Antibody Fv mutants against PTS sugar transporter subunit IIA from Aerococcus

Target sequence: MNPSFEGLVSYYPIESVKDRFTVYEKFEKVCQKHQIIDKDYRLSNEFLKREEAGDIEIAPGVVMPHWKDSKILESKIIISPLRPSLAKWNEEIDEVVLVIAVIIKENENETTLKQIISFIQALAKEDFINQLLNGEDFEK

Starting Fv, numbered sequentially along each chain: VH: QVQLQESGAEVMKPGASVKISCKATGYTFSMHFLEWVKQRPGHGLEWIGEILAGFSYTYYNEKFKGKATFTADTSSNTAYMQLSSLTSEDSAVYYCARFSFLANYWGQGTTLTVSS VL: DIELTQSPATLSVTPGDSVSLSCRASQSVGSDLHWYQQKSHESPRLLIKYASKSASGIPSRFSGSGSGTDFTLSINSVETEDFGMYFCQQIDSLPFTFGGGTKLEIK

All structures and binding outcomes here were computed rather than measured.

Mutant 1 combined heavy-chain Phe55Tyr with light-chain Tyr50Arg. Phe55 lay against target Ile104, Leu113, Ile116, Ile117 and Ile120, while Tyr50 touched target Glu126 and hydrogen-bonded to the Ala124 backbone. Predicted binding fell far below that of the starting design. No reliable complex emerged. Burying a hydroxyl among hydrocarbons or losing the light-chain ring could have been responsible.

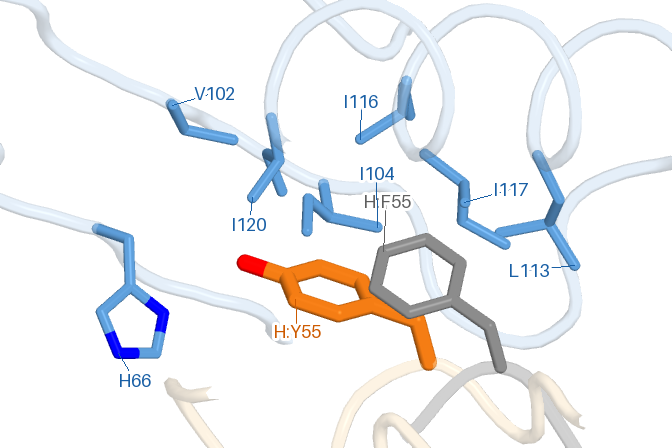
Heavy-chain Phe55Tyr (old side chain gray, new orange) near target Ile104, Leu113, Ile116, Ile117 and Ile120 (blue). Each close-up shows one of several predicted models, with close polar atoms joined by dashes; only those that persist from model to model count as bonds in the text.

Mutant 2 paired heavy-chain Tyr27Ile/Leu52Phe with light-chain Tyr50Arg. Tyr27 had no stable target contact, and Leu52 touched target Ile117. With these mutations, modelled binding was greatly reduced. The placement was again uncertain, casting suspicion on the shared Tyr50Arg without isolating it.

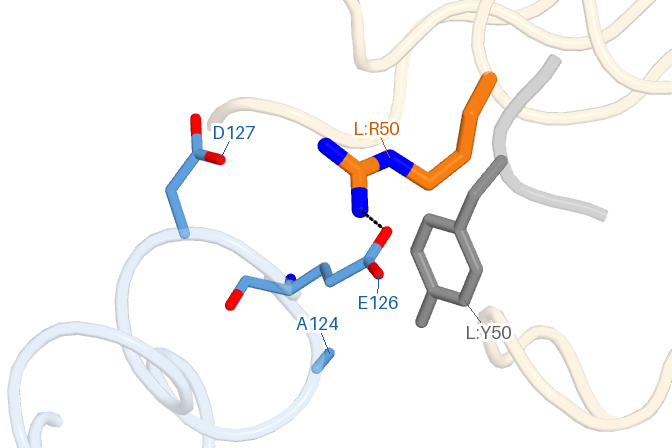
Light-chain Tyr50Arg near target Ala124, Glu126 and Asp127.

Mutant 3 was light-chain Asp32Tyr, in CDR-L1. The aspartate touched target Lys125 and hydrogen-bonded to the Glu126 backbone. Predicted binding stayed about level, and the mutation was set aside. Tyrosine kept both contacts and added a hydrogen bond to target Asp127. Light-chain Asp92 gained a salt bridge to Lys125, but light-chain Tyr50 left Glu126, perhaps offsetting the gains.

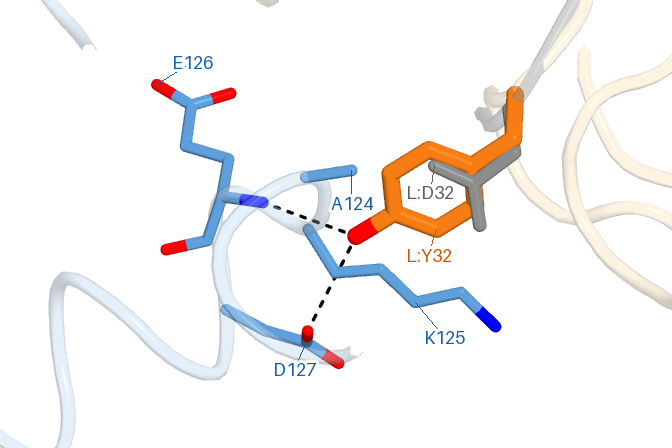
Light-chain Asp32Tyr near target Lys125, Glu126 and Asp127.

Mutant 4 was heavy-chain Ser30Asp, at a CDR-H1 position with no lasting target contact. This form was predicted to grip more tightly and became the current lead. The aspartate formed a salt bridge with target Arg50, probably exploiting a positive charge that serine could not complement.

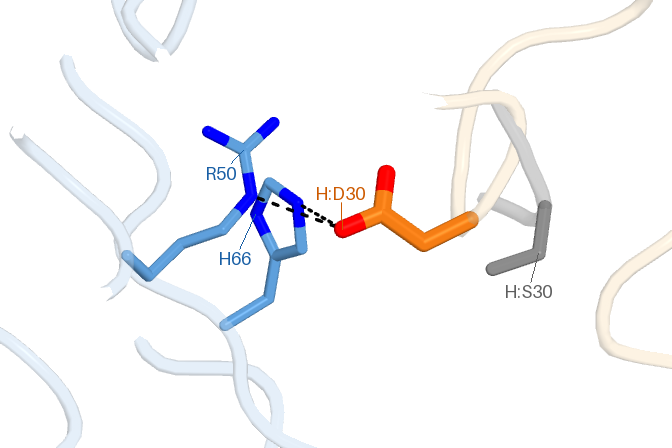
Heavy-chain Ser30Asp near target Arg50 and His66.

Mutant 5 was heavy-chain Glu50Phe, in CDR-H2, where the glutamate grazed target Gln121. Its computed binding was judged far worse than the current lead's. Phenylalanine also only grazed Gln121, while light-chain Ser31 and Tyr50 lost contacts with target Glu126. These small shifts hardly explained the drop, though the ring may have crowded neighboring loops.

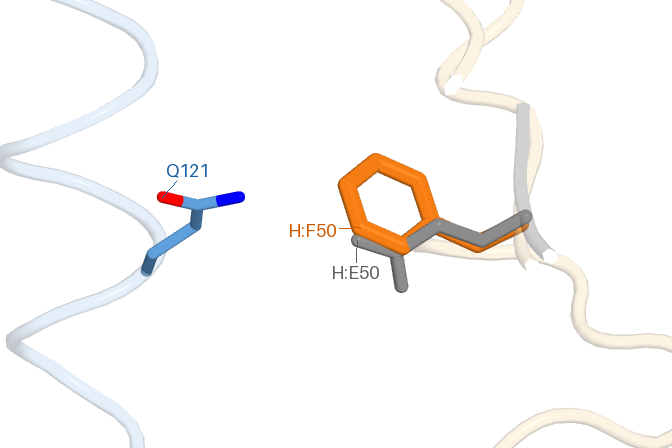
Heavy-chain Glu50Phe near target Gln121.

Mutant 6 joined heavy-chain Thr28Arg/Phe55Asp to light-chain Asp32Tyr. Thr28 brushed target Arg50 and Ala53, Phe55 covered the hydrophobic patch, and Asp32 met target Lys125 and Glu126. The combination sharply lowered predicted affinity and gave no dependable complex. Asp32Tyr had been tolerated alone, so the likelier causes were a carboxylate against the patch or an arginine facing Arg50.

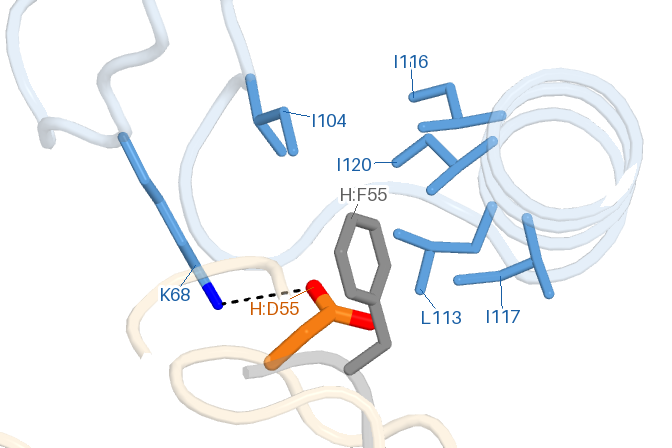
Heavy-chain Phe55Asp near target Lys68, Ile104, Leu113, Ile116, Ile117 and Ile120.

Mutant 7 carried heavy-chain His32Asn/Arg98Lys and light-chain Asp32Arg. His32 skimmed target Asp55, Arg98 formed a salt bridge with it, and Asp32 lay against target Lys125. Predicted binding trailed the current lead's by a wide margin. The model could not place the antibody confidently. Repulsion from Lys125 or a disturbed Asp55 bridge were plausible causes.

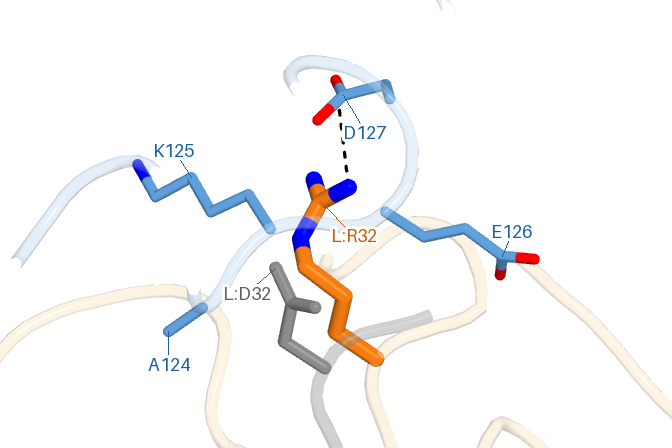
Light-chain Asp32Arg near target Lys125, Glu126 and Asp127.

Mutant 8 was heavy-chain Leu102Ala, in CDR-H3. The leucine rested on the target loop from Glu57 to Pro60. With alanine there, expected binding was reduced. The methyl group scarcely reached Ile58 and Ala59, and light-chain Ser31 lost its hydrogen bond to target Glu126. The loop apparently needed a larger side chain to cover it.

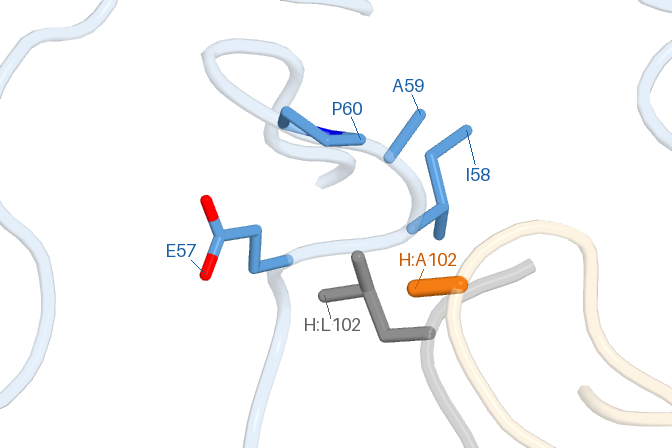
Heavy-chain Leu102Ala near target Glu57, Ile58, Ala59 and Pro60.

Mutant 9 combined heavy-chain His32Phe/Phe101Leu with light-chain Asp32Tyr. His32 only grazed target Asp55, Phe101 touched target Ala59 and Ile129, and Asp32 met target Lys125 and Glu126. Predicted binding went up, making this the current lead. Phe32 settled against target Ile58, Met64 and His66, Leu101 added target Ala124, and Tyr32 hydrogen-bonded to target Asp127. Since Asp32Tyr alone had been neutral, better heavy-chain packing probably contributed.

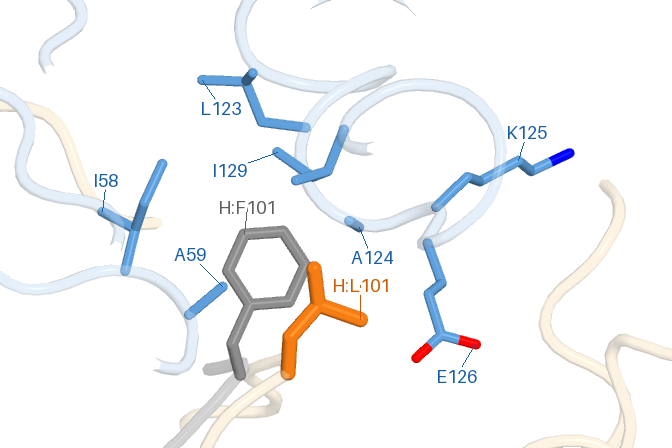
Heavy-chain Phe101Leu near target Ala59, Ala124 and Ile129.

Mutant 10 paired heavy-chain Phe33Leu with light-chain Tyr32Trp. Phe33 touched target Ile120 and Gln121, while Tyr32 touched target Lys125 and hydrogen-bonded to Asp127. This form was predicted to grip far less tightly. Leu33 kept only Gln121. Trp32 touched both of tyrosine's partners without the hydrogen bond, and the salt bridge from light-chain Asp92 to Lys125 disappeared. The bulkier indole may have disrupted this polar site.

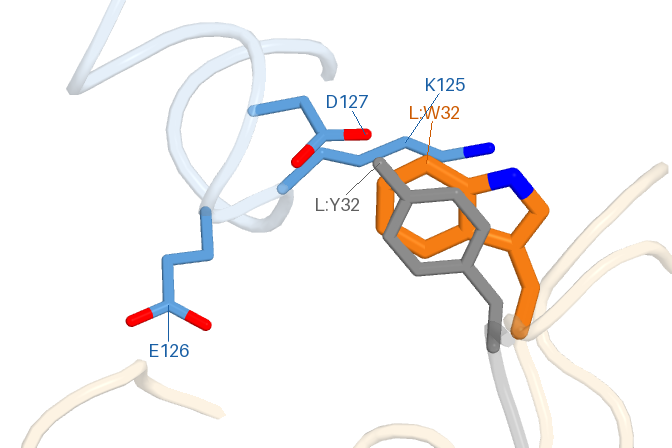
Light-chain Tyr32Trp near target Lys125, Glu126 and Asp127.

Mutant 11 carried heavy-chain Asp30Ser/Tyr57Ala and light-chain Asp92Pro. Asp30 bonded to target Arg50 and His66, Tyr57 touched target Ile117 and hydrogen-bonded to Gln121, and Asp92 held target Lys125 through both backbone and side chain. Its computed binding was judged worse than the current lead's. Ser30 lost steady contact, while Ala57 and Pro92 kept only packing. Reversing Ser30Asp probably explained part of the loss.

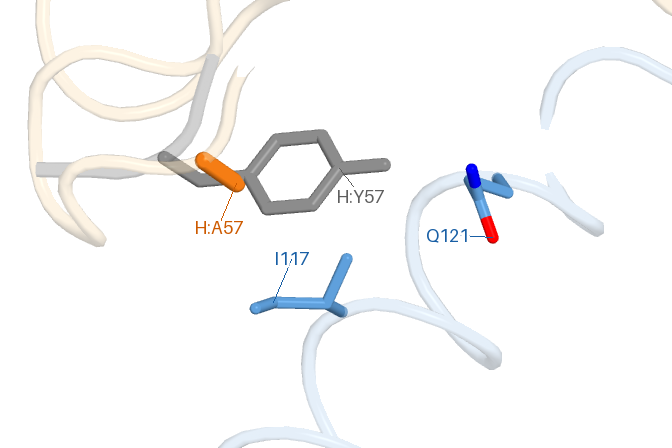
Heavy-chain Tyr57Ala near target Ile117 and Gln121.

Mutant 12 was heavy-chain Phe32Tyr/Leu101Arg. Phe32 lay against target Ile58, Met64 and His66, and Leu101 against target Ala59, Ala124 and Ile129. The pair lowered predicted affinity. Tyr32 gained a hydrogen bond to the target Asp55 backbone but lost Met64, and Arg101 exchanged Ile129 for Glu126 without forming a salt bridge. Added polarity seemed a poor fit at one or both sites.

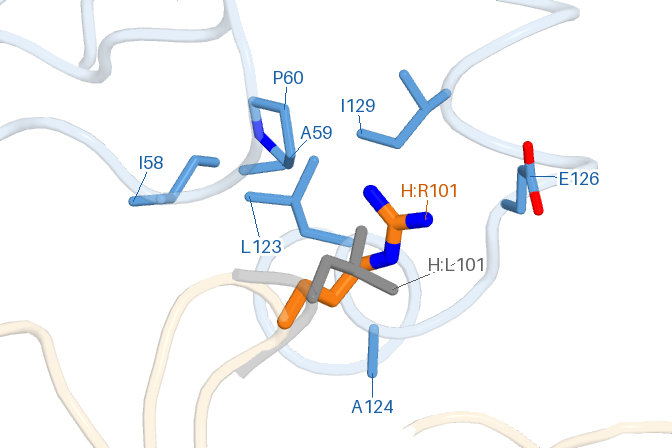
Heavy-chain Leu101Arg near target Ala59, Ala124, Glu126 and Ile129.

Mutant 13 was heavy-chain Phe33Leu/Phe55Val/Leu101Ile. Phe33 touched target Ile120 and Gln121, Phe55 spanned the hydrophobic patch, and Leu101 met target Ala59, Ala124 and Ile129. Predicted binding surpassed that of the current lead, which this mutant replaced. Leu33 kept both partners, Ile101 added target Glu126, and Val55 retained only Leu113 and Ile117. Heavy-chain Met31 reached Ile120 and heavy-chain Glu50 hydrogen-bonded to Gln121, suggesting that smaller side chains let the loops reseat. Tolerance of Leu33 here also pointed toward Trp32 in mutant 10.

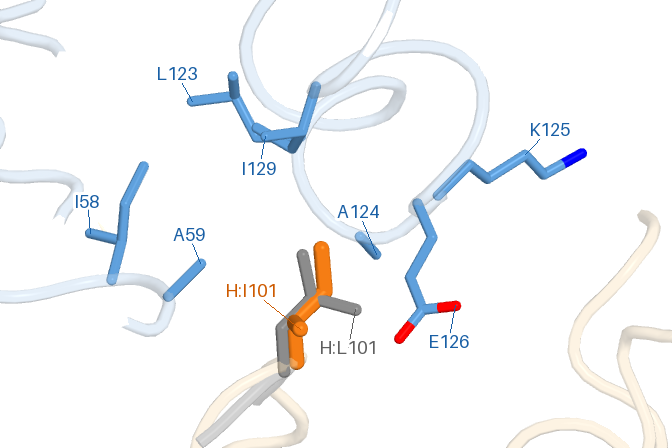
Heavy-chain Leu101Ile near target Ala59, Ala124, Glu126 and Ile129.

Mutant 14 was heavy-chain Thr28Ile/Ile101Leu. Thr28 touched target Arg50, and Ile101 touched target Ala59, Ala124, Glu126 and Ile129. With both applied, modelled binding was roughly maintained, and the current lead stood. Ile28 added target Ala53 and Leu101 added target Lys125, while light-chain Tyr50 slipped off Glu126. The changes were either minor or cancelled out.

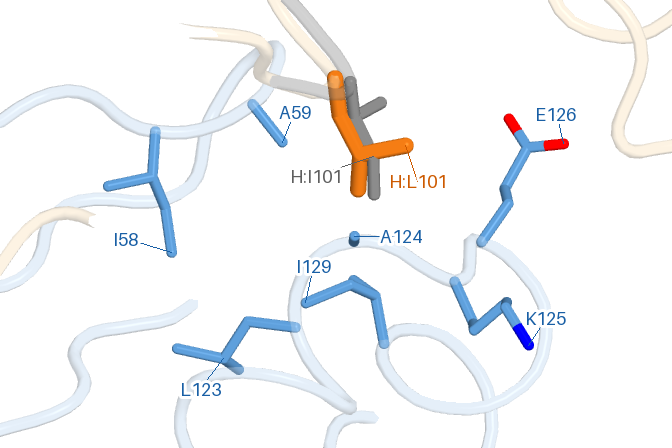
Heavy-chain Ile101Leu near target Ala59, Ala124, Lys125, Glu126 and Ile129.

Mutant 15 was heavy-chain Thr28Ile/Phe29Leu. Thr28 touched target Arg50, whereas Phe29 had no persistent target contact. Predicted binding went up, and both mutations were kept. Ile28 again reached target Ala53, and heavy-chain Asp30 packed against target His66, although heavy-chain Leu52 and Ile101 lost target Ile117 and Ile129, respectively. Leu29 stayed off the target, so any contribution was probably through the shape of CDR-H1.

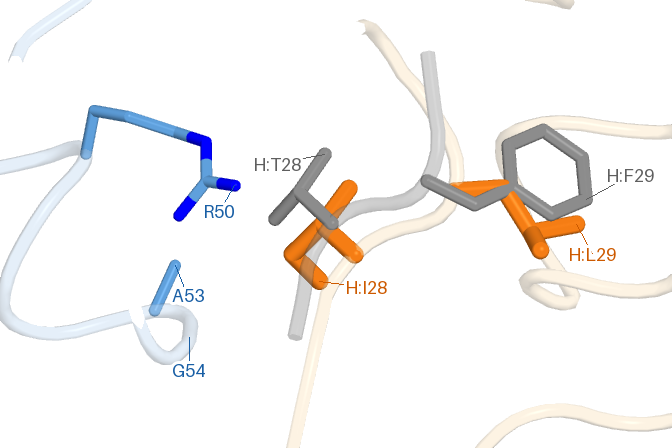
Heavy-chain Thr28Ile/Phe29Leu near target Arg50, Ala53 and Gly54.

Mutant 15 was the best design overall, with a confidently modelled interface and far better predicted binding than the start. It carried heavy-chain Thr28Ile/Phe29Leu/Ser30Asp/His32Phe/Phe33Leu/Phe55Val/Phe101Ile and light-chain Asp32Tyr.

Final sequence: VH: QVQLQESGAEVMKPGASVKISCKATGYILDMFLLEWVKQRPGHGLEWIGEILAGVSYTYYNEKFKGKATFTADTSSNTAYMQLSSLTSEDSAVYYCARFSILANYWGQGTTLTVSS VL: DIELTQSPATLSVTPGDSVSLSCRASQSVGSYLHWYQQKSHESPRLLIKYASKSASGIPSRFSGSGSGTDFTLSINSVETEDFGMYFCQQIDSLPFTFGGGTKLEIK

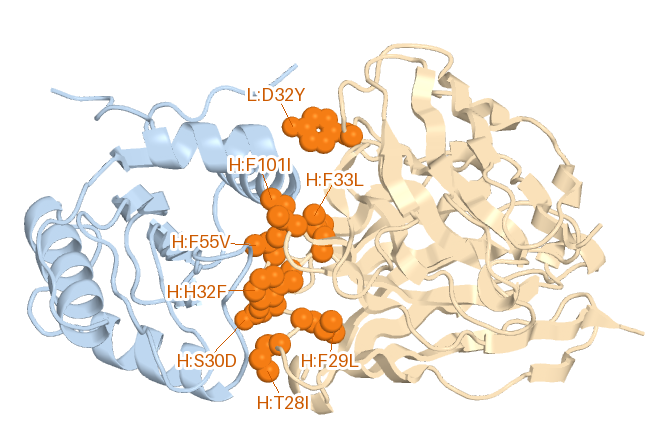
The final complex, with the target pale blue, the binder pale orange and side chains differing from the start as orange spheres.

The predictions favored nonpolar heavy-chain contacts edged by polar bonds. The clearest single-mutation evidence supported heavy-chain Asp30 opposite target Arg50 and Leu102 over target Glu57 to Pro60. Combined mutations supported heavy-chain Phe32 against target Ile58, Met64 and His66, isoleucine or leucine at 101 against target Ala59 and Ala124, and nonpolar residues at 33 and 55 on the target's Leu113 to Gln121 helix, where leucine and valine sufficed. Heavy-chain Glu50 and Tyr57 supplied hydrogen bonds to target Gln121, while light-chain Tyr32, Tyr50, Lys53 and Asp92 held target Ala124 to Asp127 through hydrogen bonds and salt bridges.

The predictions disfavored phenylalanine at heavy-chain 50 and alanine at heavy-chain 102. Less certainly, because they were tested only in combinations, they argued against polar or charged replacements at heavy-chain 32, 55 and 101, arginine at heavy-chain 28 or light-chain 50, and arginine or tryptophan at light-chain 32.